# Side chain swaps in a minibinder for a DUF5791 protein

A leucine lay exposed on a helix of the target, a DUF5791 family protein from Halorubellus, offering a greasy spot among histidines, threonines and acidic residues. A 63-residue minibinder was modelled against this site and then altered one swap at a time. All the structures and binding outcomes described here came from computation, not from measurement.

Target sequence: MFHDQRHDVDGLSVDDLRAEYAQDLAAVVESHGVDAVVDATGLDRDAVERLADADLPEGLSLADAAAVLSLKDGVADPDTVVEIACDHLLLGMTTGVMDVDAVESDLAIELDAKEVQQKIERRAPMSFDEYVHIQHVIASRQR

Starting binder: MDVLEIIERLPDDGEIVRFLRRLSPDEMDELIRELRELADRADKSEYPAVRRFIRTVHRFRLS

Predicted starting complex, target first:
């Protein structure tokens, strides 16, 4: 799952963490083949080809990344992968006694606290880049 | 503690909050650690109840 990557991001930038996720998604695409991934996920072929090169498409949603990851053996269906990812963000906040205002204050991207809350609660869609940034903030605080 | 058994026995937020109020700080830390391990599992049939419990624990800890 996405949360298995790092609850400990010691020494990693956001760009480093993003690259690790891109490599994981690329491995899935490489093991199944571009055609099979397009057929299974419904993503644009150009997007899947970029994922195969470990190059995350701009605007990739967390849901679309989850659909790709779900092709990996032992990984839950895409909706469950998203649920687990968001719940691990919340568990990280719970561990660090962080509210959404604390997350917002450390984010390098423009999301206000209400948007962070809505996305973690899955009341608004989250992009994959937003997920990486939010996870990095939360995990950086838990050391 | 068997966190999944606890979750299955506590069907609503009121019962969850009453349970959480009885925990010592050490028991709360252990609960959160076990919730993180539980949330790693991909067993779809158990996840909705786990999700509700996690949200309630978070709200309780911040309140």
């Amino acid at each position: 799952m996405f949360h298995d990557q790092r609850h400990d991001v010691d020494g990693l930038s956001v760009d480093d963490l993003r690259a690790e996720y891109a490599q994981d998604l690329a491995a899935v695409v490489e093991s199944h083949g571009v055609d099979a991934v397009v057929d299974a996920t419904g993503l644009d072929r150009d997007a899947v080809e970029r994922l195969a090169d470990a190059d995350l498409p701009e605007g990739l949603s967390l849901a679309d990344a989850a659909a790709v990851l779900s092709l990996k053996d032992g990984v839950a269906d895409p909706d469950t992968v998203v649920e687990i990812a968001c719940d691990h963000l919340l568990l990280g906040m719970t561990t660090g006694v962080m509210d959404v205002d604390a997350v917002e204050s450390d984010l390098a991207i423009e999301l206000d606290a209400k948007e962070v809350q809505q996305k973690i609660e899955r009341r608004a869609p989250m992009s994959f880049d937003e997920y990486v940034h939010i996870q990095h903030v939360i995990a950086s605080r838990q050391r | 503690m068997d966190v999944l058994e606890i979750i299955e026995r506590l069907p609503d937020d009121g019962e969850i909050v009453r349970f959480l109020r009885r925990l010592s700080p050490d028991e709360m830390d252990e609960l959160i650690r076990e919730l993180r391990e539980l949330a790693d599992r991909a067993d779809k049939s158990e996840y909705p109840a786990v999700r509700r419990f996690i949200r309630t624990v978070h709200r309780f800890r911040l309140s």

The binder met the target with its third and fourth helices. Helix 3 lay across target H88, L91 and T94, while helix 4 ran from target D77, past D87 and L90, to the loop holding V97, M98 and D99. Each swap was made on the current lead, the best design up to that point, beginning with the starting binder.

Trial 1. L62→W changed a leucine at the end of helix 4 that rested on target V97, M98 and D99. Predicted binding became much weaker, and the variant could not be placed on the target with confidence. Tryptophan's broad, rigid rings may have been too bulky for the space beside this loop, though there were no reliable contacts to confirm it.

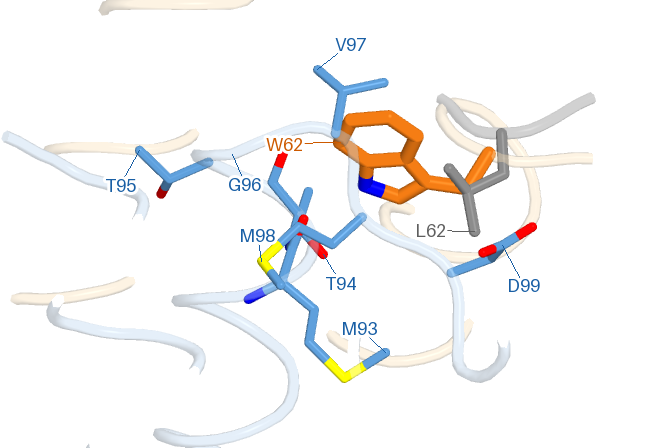
L62→W overlaid on the earlier pose near target V97, M98 and D99, with the old side chain in gray, the new one in orange and target residues in blue. Only one of the repeated predictions is pictured each time, with dashes for its possible hydrogen bonds; some don't hold up in repeat predictions, and the text doesn't count them.

Trial 2. R36→D reversed the charge of a helix 3 arginine that lay against target H88 and L91 and hydrogen-bonded to Q142. The result was weaker predicted binding, with no dependable model of the complex. Aspartate probably lacked the length to cover L91 or reach Q142, and its negative charge may have suited this acidic target poorly.

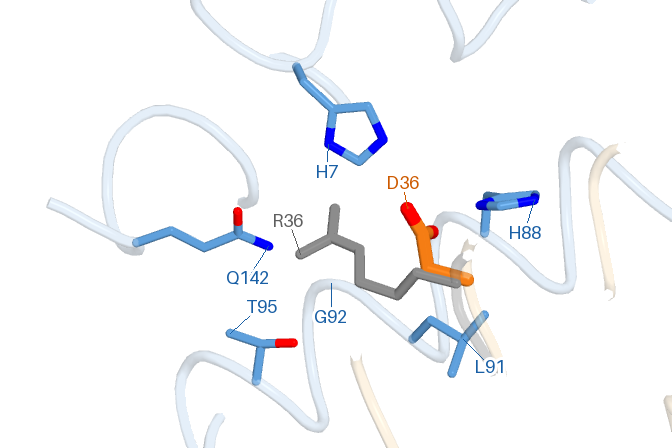
R36→D on the binder, with target H88, L91, T95 and Q142.

Trial 3. R51→H replaced a helix 4 arginine that sat close to another positive side chain, target R122. Predicted binding grew stronger, and this variant became the current lead. H51 settled against target D87 and formed a hydrogen bond with it. The shorter, mostly neutral histidine likely helped by easing the repulsion from R122, by giving the aspartate a partner, or both.

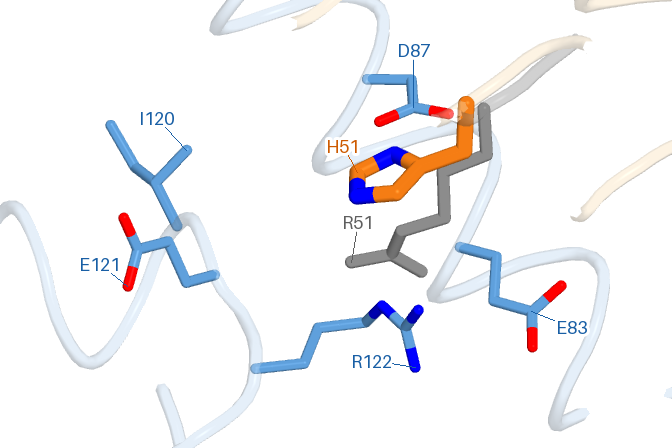
R51→H on the binder, with target D87, E121 and R122.

Trial 4. R36→D was tried again, now with H51 in place. In this lead the arginine touched target H88 and L91 and hydrogen-bonded to T95 and Q142. Predicted binding was weaker. D36 made hydrogen bonds to target H7 and H88 but no longer reached L91, T95 or Q142. Elsewhere, binder D40 came near the like-charged target D4, and binder L62 lost touch with target M98. The new bonds apparently did not repay those losses.

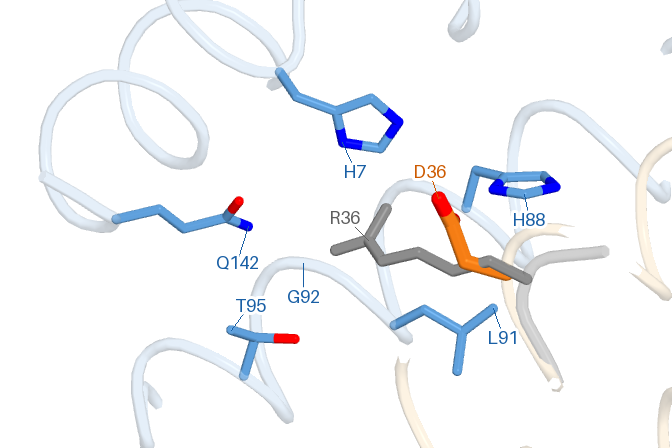
R36→D on the binder, with target H7, H88, L91, T95 and Q142.

Trial 5. R36→E put a longer acid in place of the same arginine, which spanned target H88, L91, T95 and Q142. This also weakened predicted binding. E36 kept contact with H88 and L91 and made a backbone hydrogen bond to H88, but the bonds to T95 and Q142 were gone. Covering L91 thus seemed insufficient without arginine's hydrogen bond donors or its positive charge.

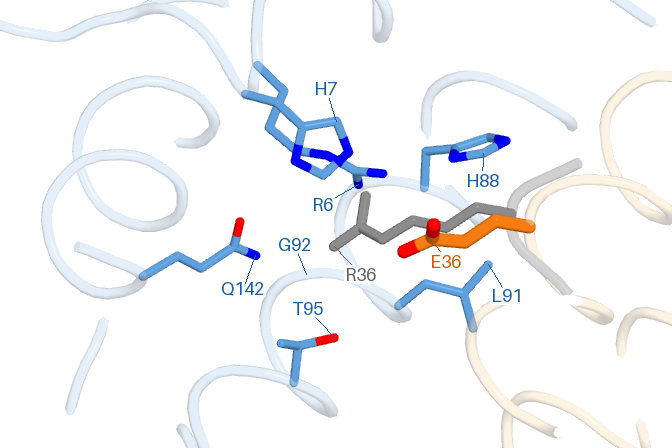
R36→E on the binder, with target H88, L91, T95 and Q142.

Trial 6. A39→G removed a helix 3 methyl group that only grazed target I84, H88 and L91. Predicted binding fell sharply. G39 retained just a faint contact with I84. Binder D40 lost its hydrogen bond to target H88 and approached D4, while binder H58 no longer lay against target T94. Glycine tends to loosen helices, which could explain why so small a deletion had such distant effects.

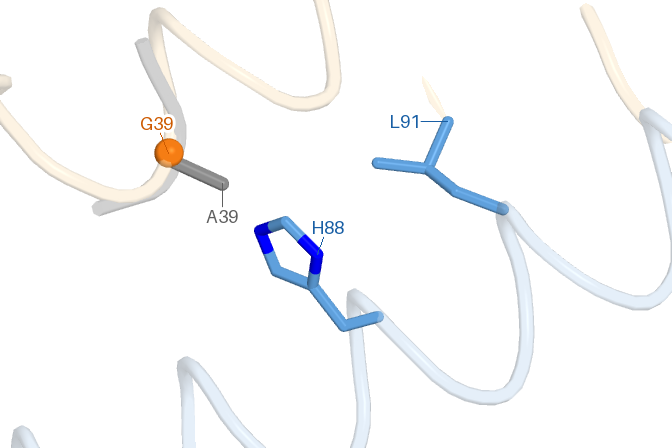
A39→G on the binder, with target H88 and L91.

Trial 7. A39→E placed a charged side chain where the alanine brushed target I84, H88 and L91. Much weaker predicted binding followed. E39 did gain contacts, touching target H3, H88 and L91 and hydrogen-bonding to H88. However, the interface rearranged, and the losses included the salt bridge from binder K44 to target D77 and the hydrogen bond from binder D40 to target H88. Burying a carboxylate in partly nonpolar surroundings probably cost more than the added contacts returned.

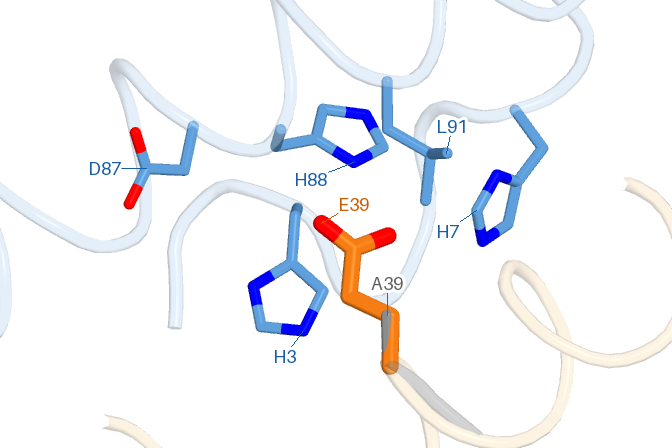
A39→E, with the earlier binder overlaid on the new pose beside target H3, D87, H88 and L91.

Trial 8. H58→N altered a helix 4 histidine that nestled against target L90, M93 and T94 and hydrogen-bonded to T94. Binding was predicted to be far weaker, and no trustworthy arrangement of the two proteins emerged. Asparagine can mimic some of histidine's hydrogen bonding, so the likelier loss was the ring, with its reach and its flat surface for packing.

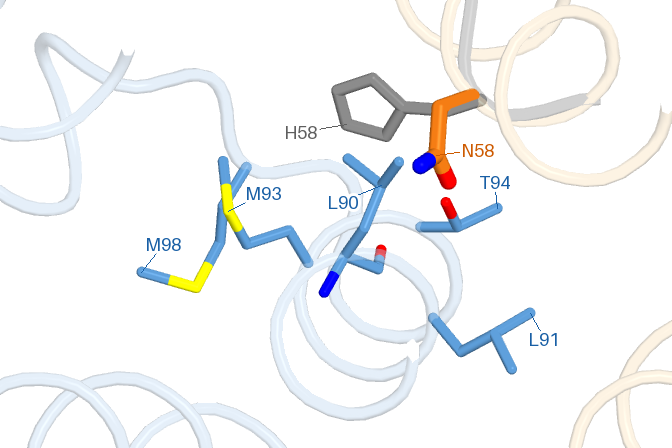
H58→N overlaid on the earlier pose, with target L90, M93, T94 and M98.

Trial 9. Y47→L exchanged a helix 4 tyrosine that touched target E83 and I84 and hydrogen-bonded to the backbone of E83. Predicted binding was much stronger, and L47 joined H51 in the current lead. The leucine simply rested on E83. Farther along, binder H58 moved its hydrogen bond from target T94 to the backbone of M98, and binder R61 left target V97. These contacts did not readily explain so large a gain; perhaps the smaller side chain let the helix seat better.

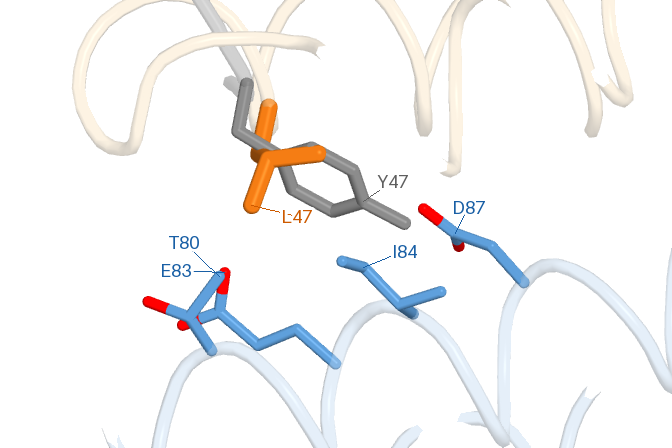
Y47→L on the binder, with target T80, E83, I84 and D87.

Trial 10. L35→A shortened a helix 3 leucine that met target L91. The swap greatly weakened predicted binding and left the binder's placement uncertain. Two leucines in contact shield each other from water, and alanine was probably too short to do the same. L35 may also have helped hold the binder's own helices together.

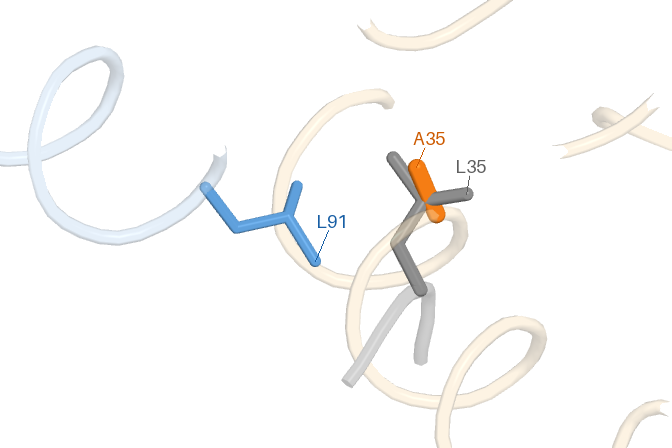
L35→A on the binder, with target L91.

Trial 11. I54→K changed a helix 4 isoleucine seated among target D87, L90 and L91. Predicted binding dropped steeply, and the complex could not be modelled reliably. A lysine might in principle have paired with D87, but it would also have brought a charge up against the target's leucines. The position appeared to need a nonpolar side chain despite the nearby acid.

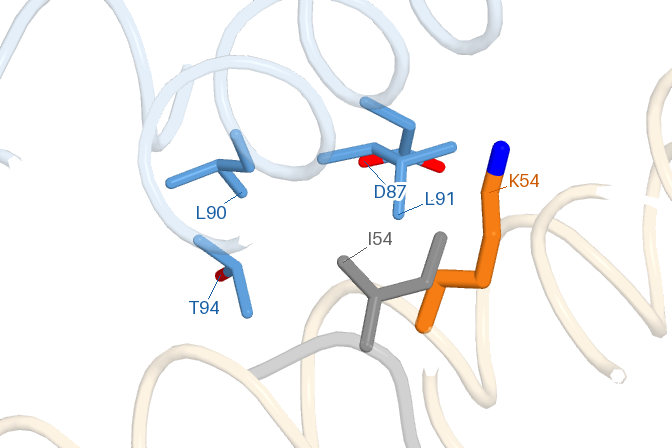
I54→K on the binder, with target D87, L90, L91 and T94.

Trial 12. K44→S replaced the lysine near the start of helix 4 that formed a salt bridge with target D77. Predicted binding came out weaker. S44 made only a glancing contact with target T80, and the bridge was gone. This acidic edge of the site, which also held D79, seemed to favor a long, positively charged partner.

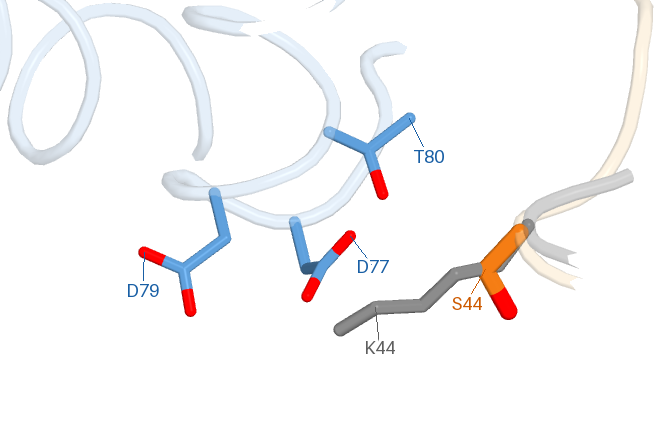
K44→S on the binder, with target D77, D79 and T80.

Trial 13. D40→N neutralized a helix 3 aspartate that hydrogen-bonded to target H88. Predicted binding was essentially unchanged, so the current lead kept D40. The asparagine hydrogen-bonded to target H3, D4 and H88 and leaned on H3. Polar groups at the rim of an interface can bond to water instead, which may be why the extra bonds brought no clear benefit.

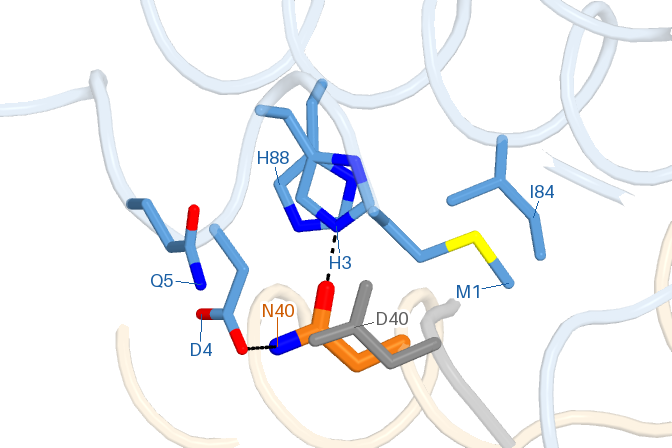
D40→N on the binder, with target H3, D4 and H88.

Trial 14. A39→L enlarged the alanine that lightly touched target I84, H88 and L91. The swap strengthened predicted binding and was carried into the current lead. L39 fitted against target D87 and H88. It likely filled space that alanine had left open, while supporting the helix better than glycine and avoiding the charge of glutamate.

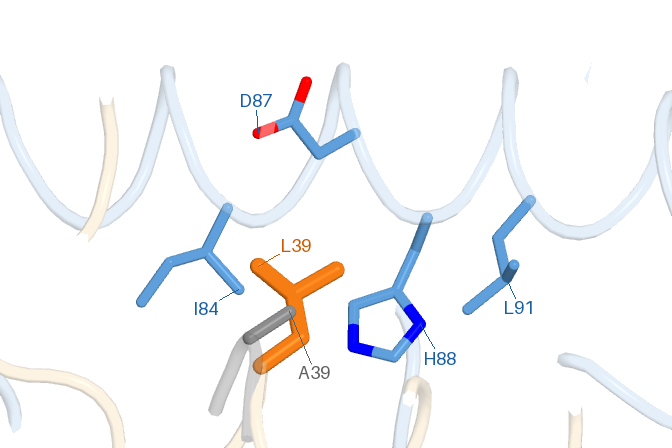
A39→L on the binder, with target I84, D87, H88 and L91.

Trial 15. L39→Q traded that leucine, lying against target D87 and H88, for a polar residue of similar size. Predicted binding weakened. Q39 kept the contact with H88 but not D87, and binder R36 and D40 lost their packing and hydrogen bond, respectively, with target H88. Taken together, the swaps at position 39 suggested that added bulk helped when it was nonpolar.

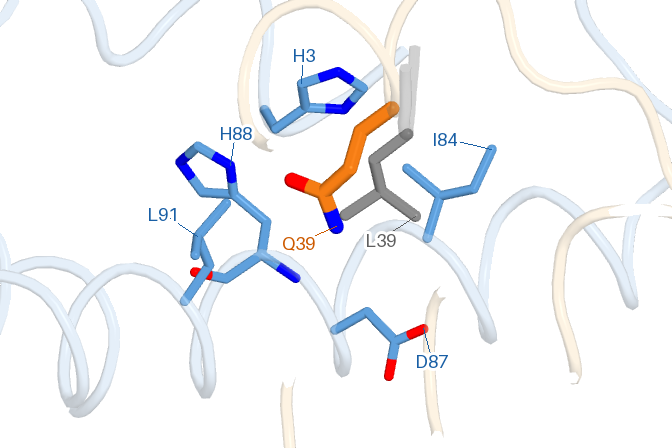
L39→Q on the binder, with target I84, D87, H88 and L91.

Trial 16. V57→A trimmed a helix 4 valine that sat against target T94. Predicted binding hardly moved, and the valine stayed. A57 only skimmed T94, so this contact probably contributed little. Binder I32, H58 and R61 also lay around that threonine and may have covered it well enough.

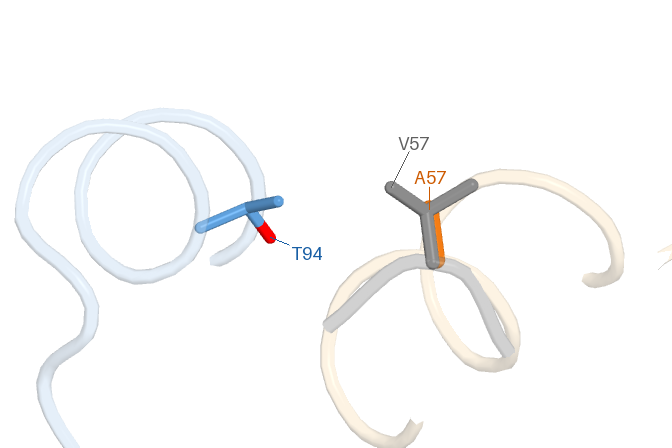
V57→A on the binder, with target T94.

Trial 17. L62→I shifted the branch point of the leucine that now touched target V97 and D99. There was no appreciable change in predicted binding, and the swap was not kept. I62 held the same contacts, while binder L47 picked up target T80 and binder V57 left target T94. Set beside the tryptophan result, this suggested that the loop tolerated a change of shape at about leucine's size.

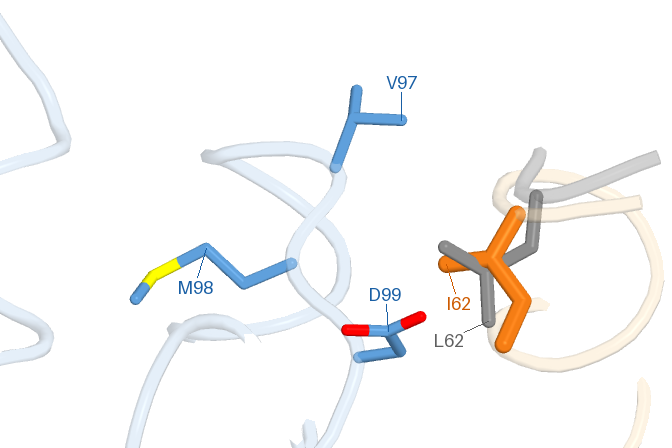
L62→I on the binder, with target V97, M98 and D99.

Trial 18. D40→E lengthened the aspartate, which in this lead hydrogen-bonded to target H3 and H88 and sat near the negative D4. Predicted binding stayed about level, leaving the current lead in place. E40 gave up those hydrogen bonds and lay against D4. As with asparagine, the particular polar contacts at this position seemed to matter little.

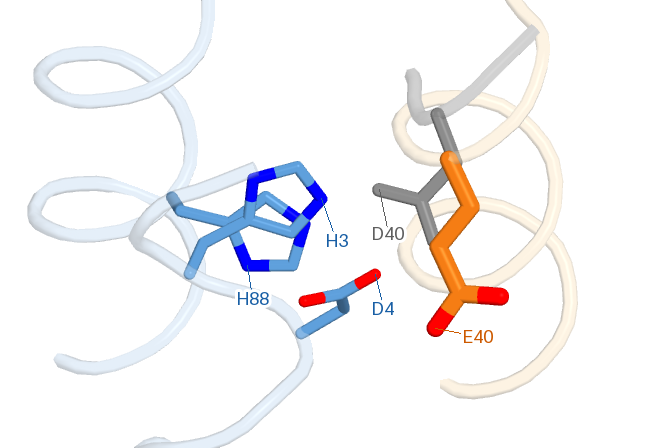
D40→E on the binder, with target H3, D4 and H88.

The best design overall was the one from trial 14, carrying A39→L/Y47→L/R51→H. Its predicted binding was much stronger than that of the starting binder, and its interface was modelled with confidence.

Final binder: MDVLEIIERLPDDGEIVRFLRRLSPDEMDELIRELRELLDRADKSELPAVHRFIRTVHRFRLS

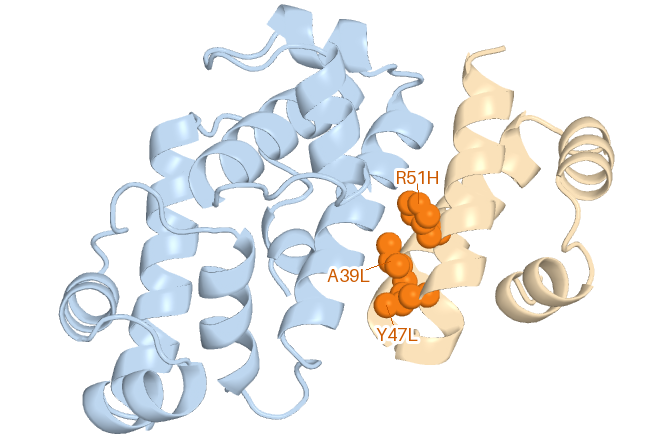
The final complex, with the target in pale blue, the binder in pale orange and the side chains from A39→L/Y47→L/R51→H as orange spheres.

The predictions favored a binder with a nonpolar center over the target helix from D87 to L91. That meant leucine at binder position 35 against target L91, isoleucine at 54 against L90 and L91, and leucine at 39 against D87 and H88. Along helix 4, they preferred leucine to tyrosine at 47, beside target E83 and I84, and histidine to arginine at 51, where it could bond to target D87. They also favored keeping the histidine ring at 58, over target L90, M93 and T94.

Around that center, the predictions favored long, positive side chains where partners were in reach: binder R36 stretching across target H88 and L91 to T95, and binder K44 pairing with target D77. There was more freedom at binder position 40, which accepted aspartate, asparagine or glutamate, at 57, which accepted valine or alanine, and at 62, which accepted leucine or isoleucine. The choices to avoid, by these predictions, were alanine at 35, an acid at 36, glycine or a long polar residue at 39, serine at 44, a positive charge beside target R122, lysine at 54, asparagine at 58 and tryptophan at 62. Extra hydrogen bonds alone were a poor guide to stronger predicted binding.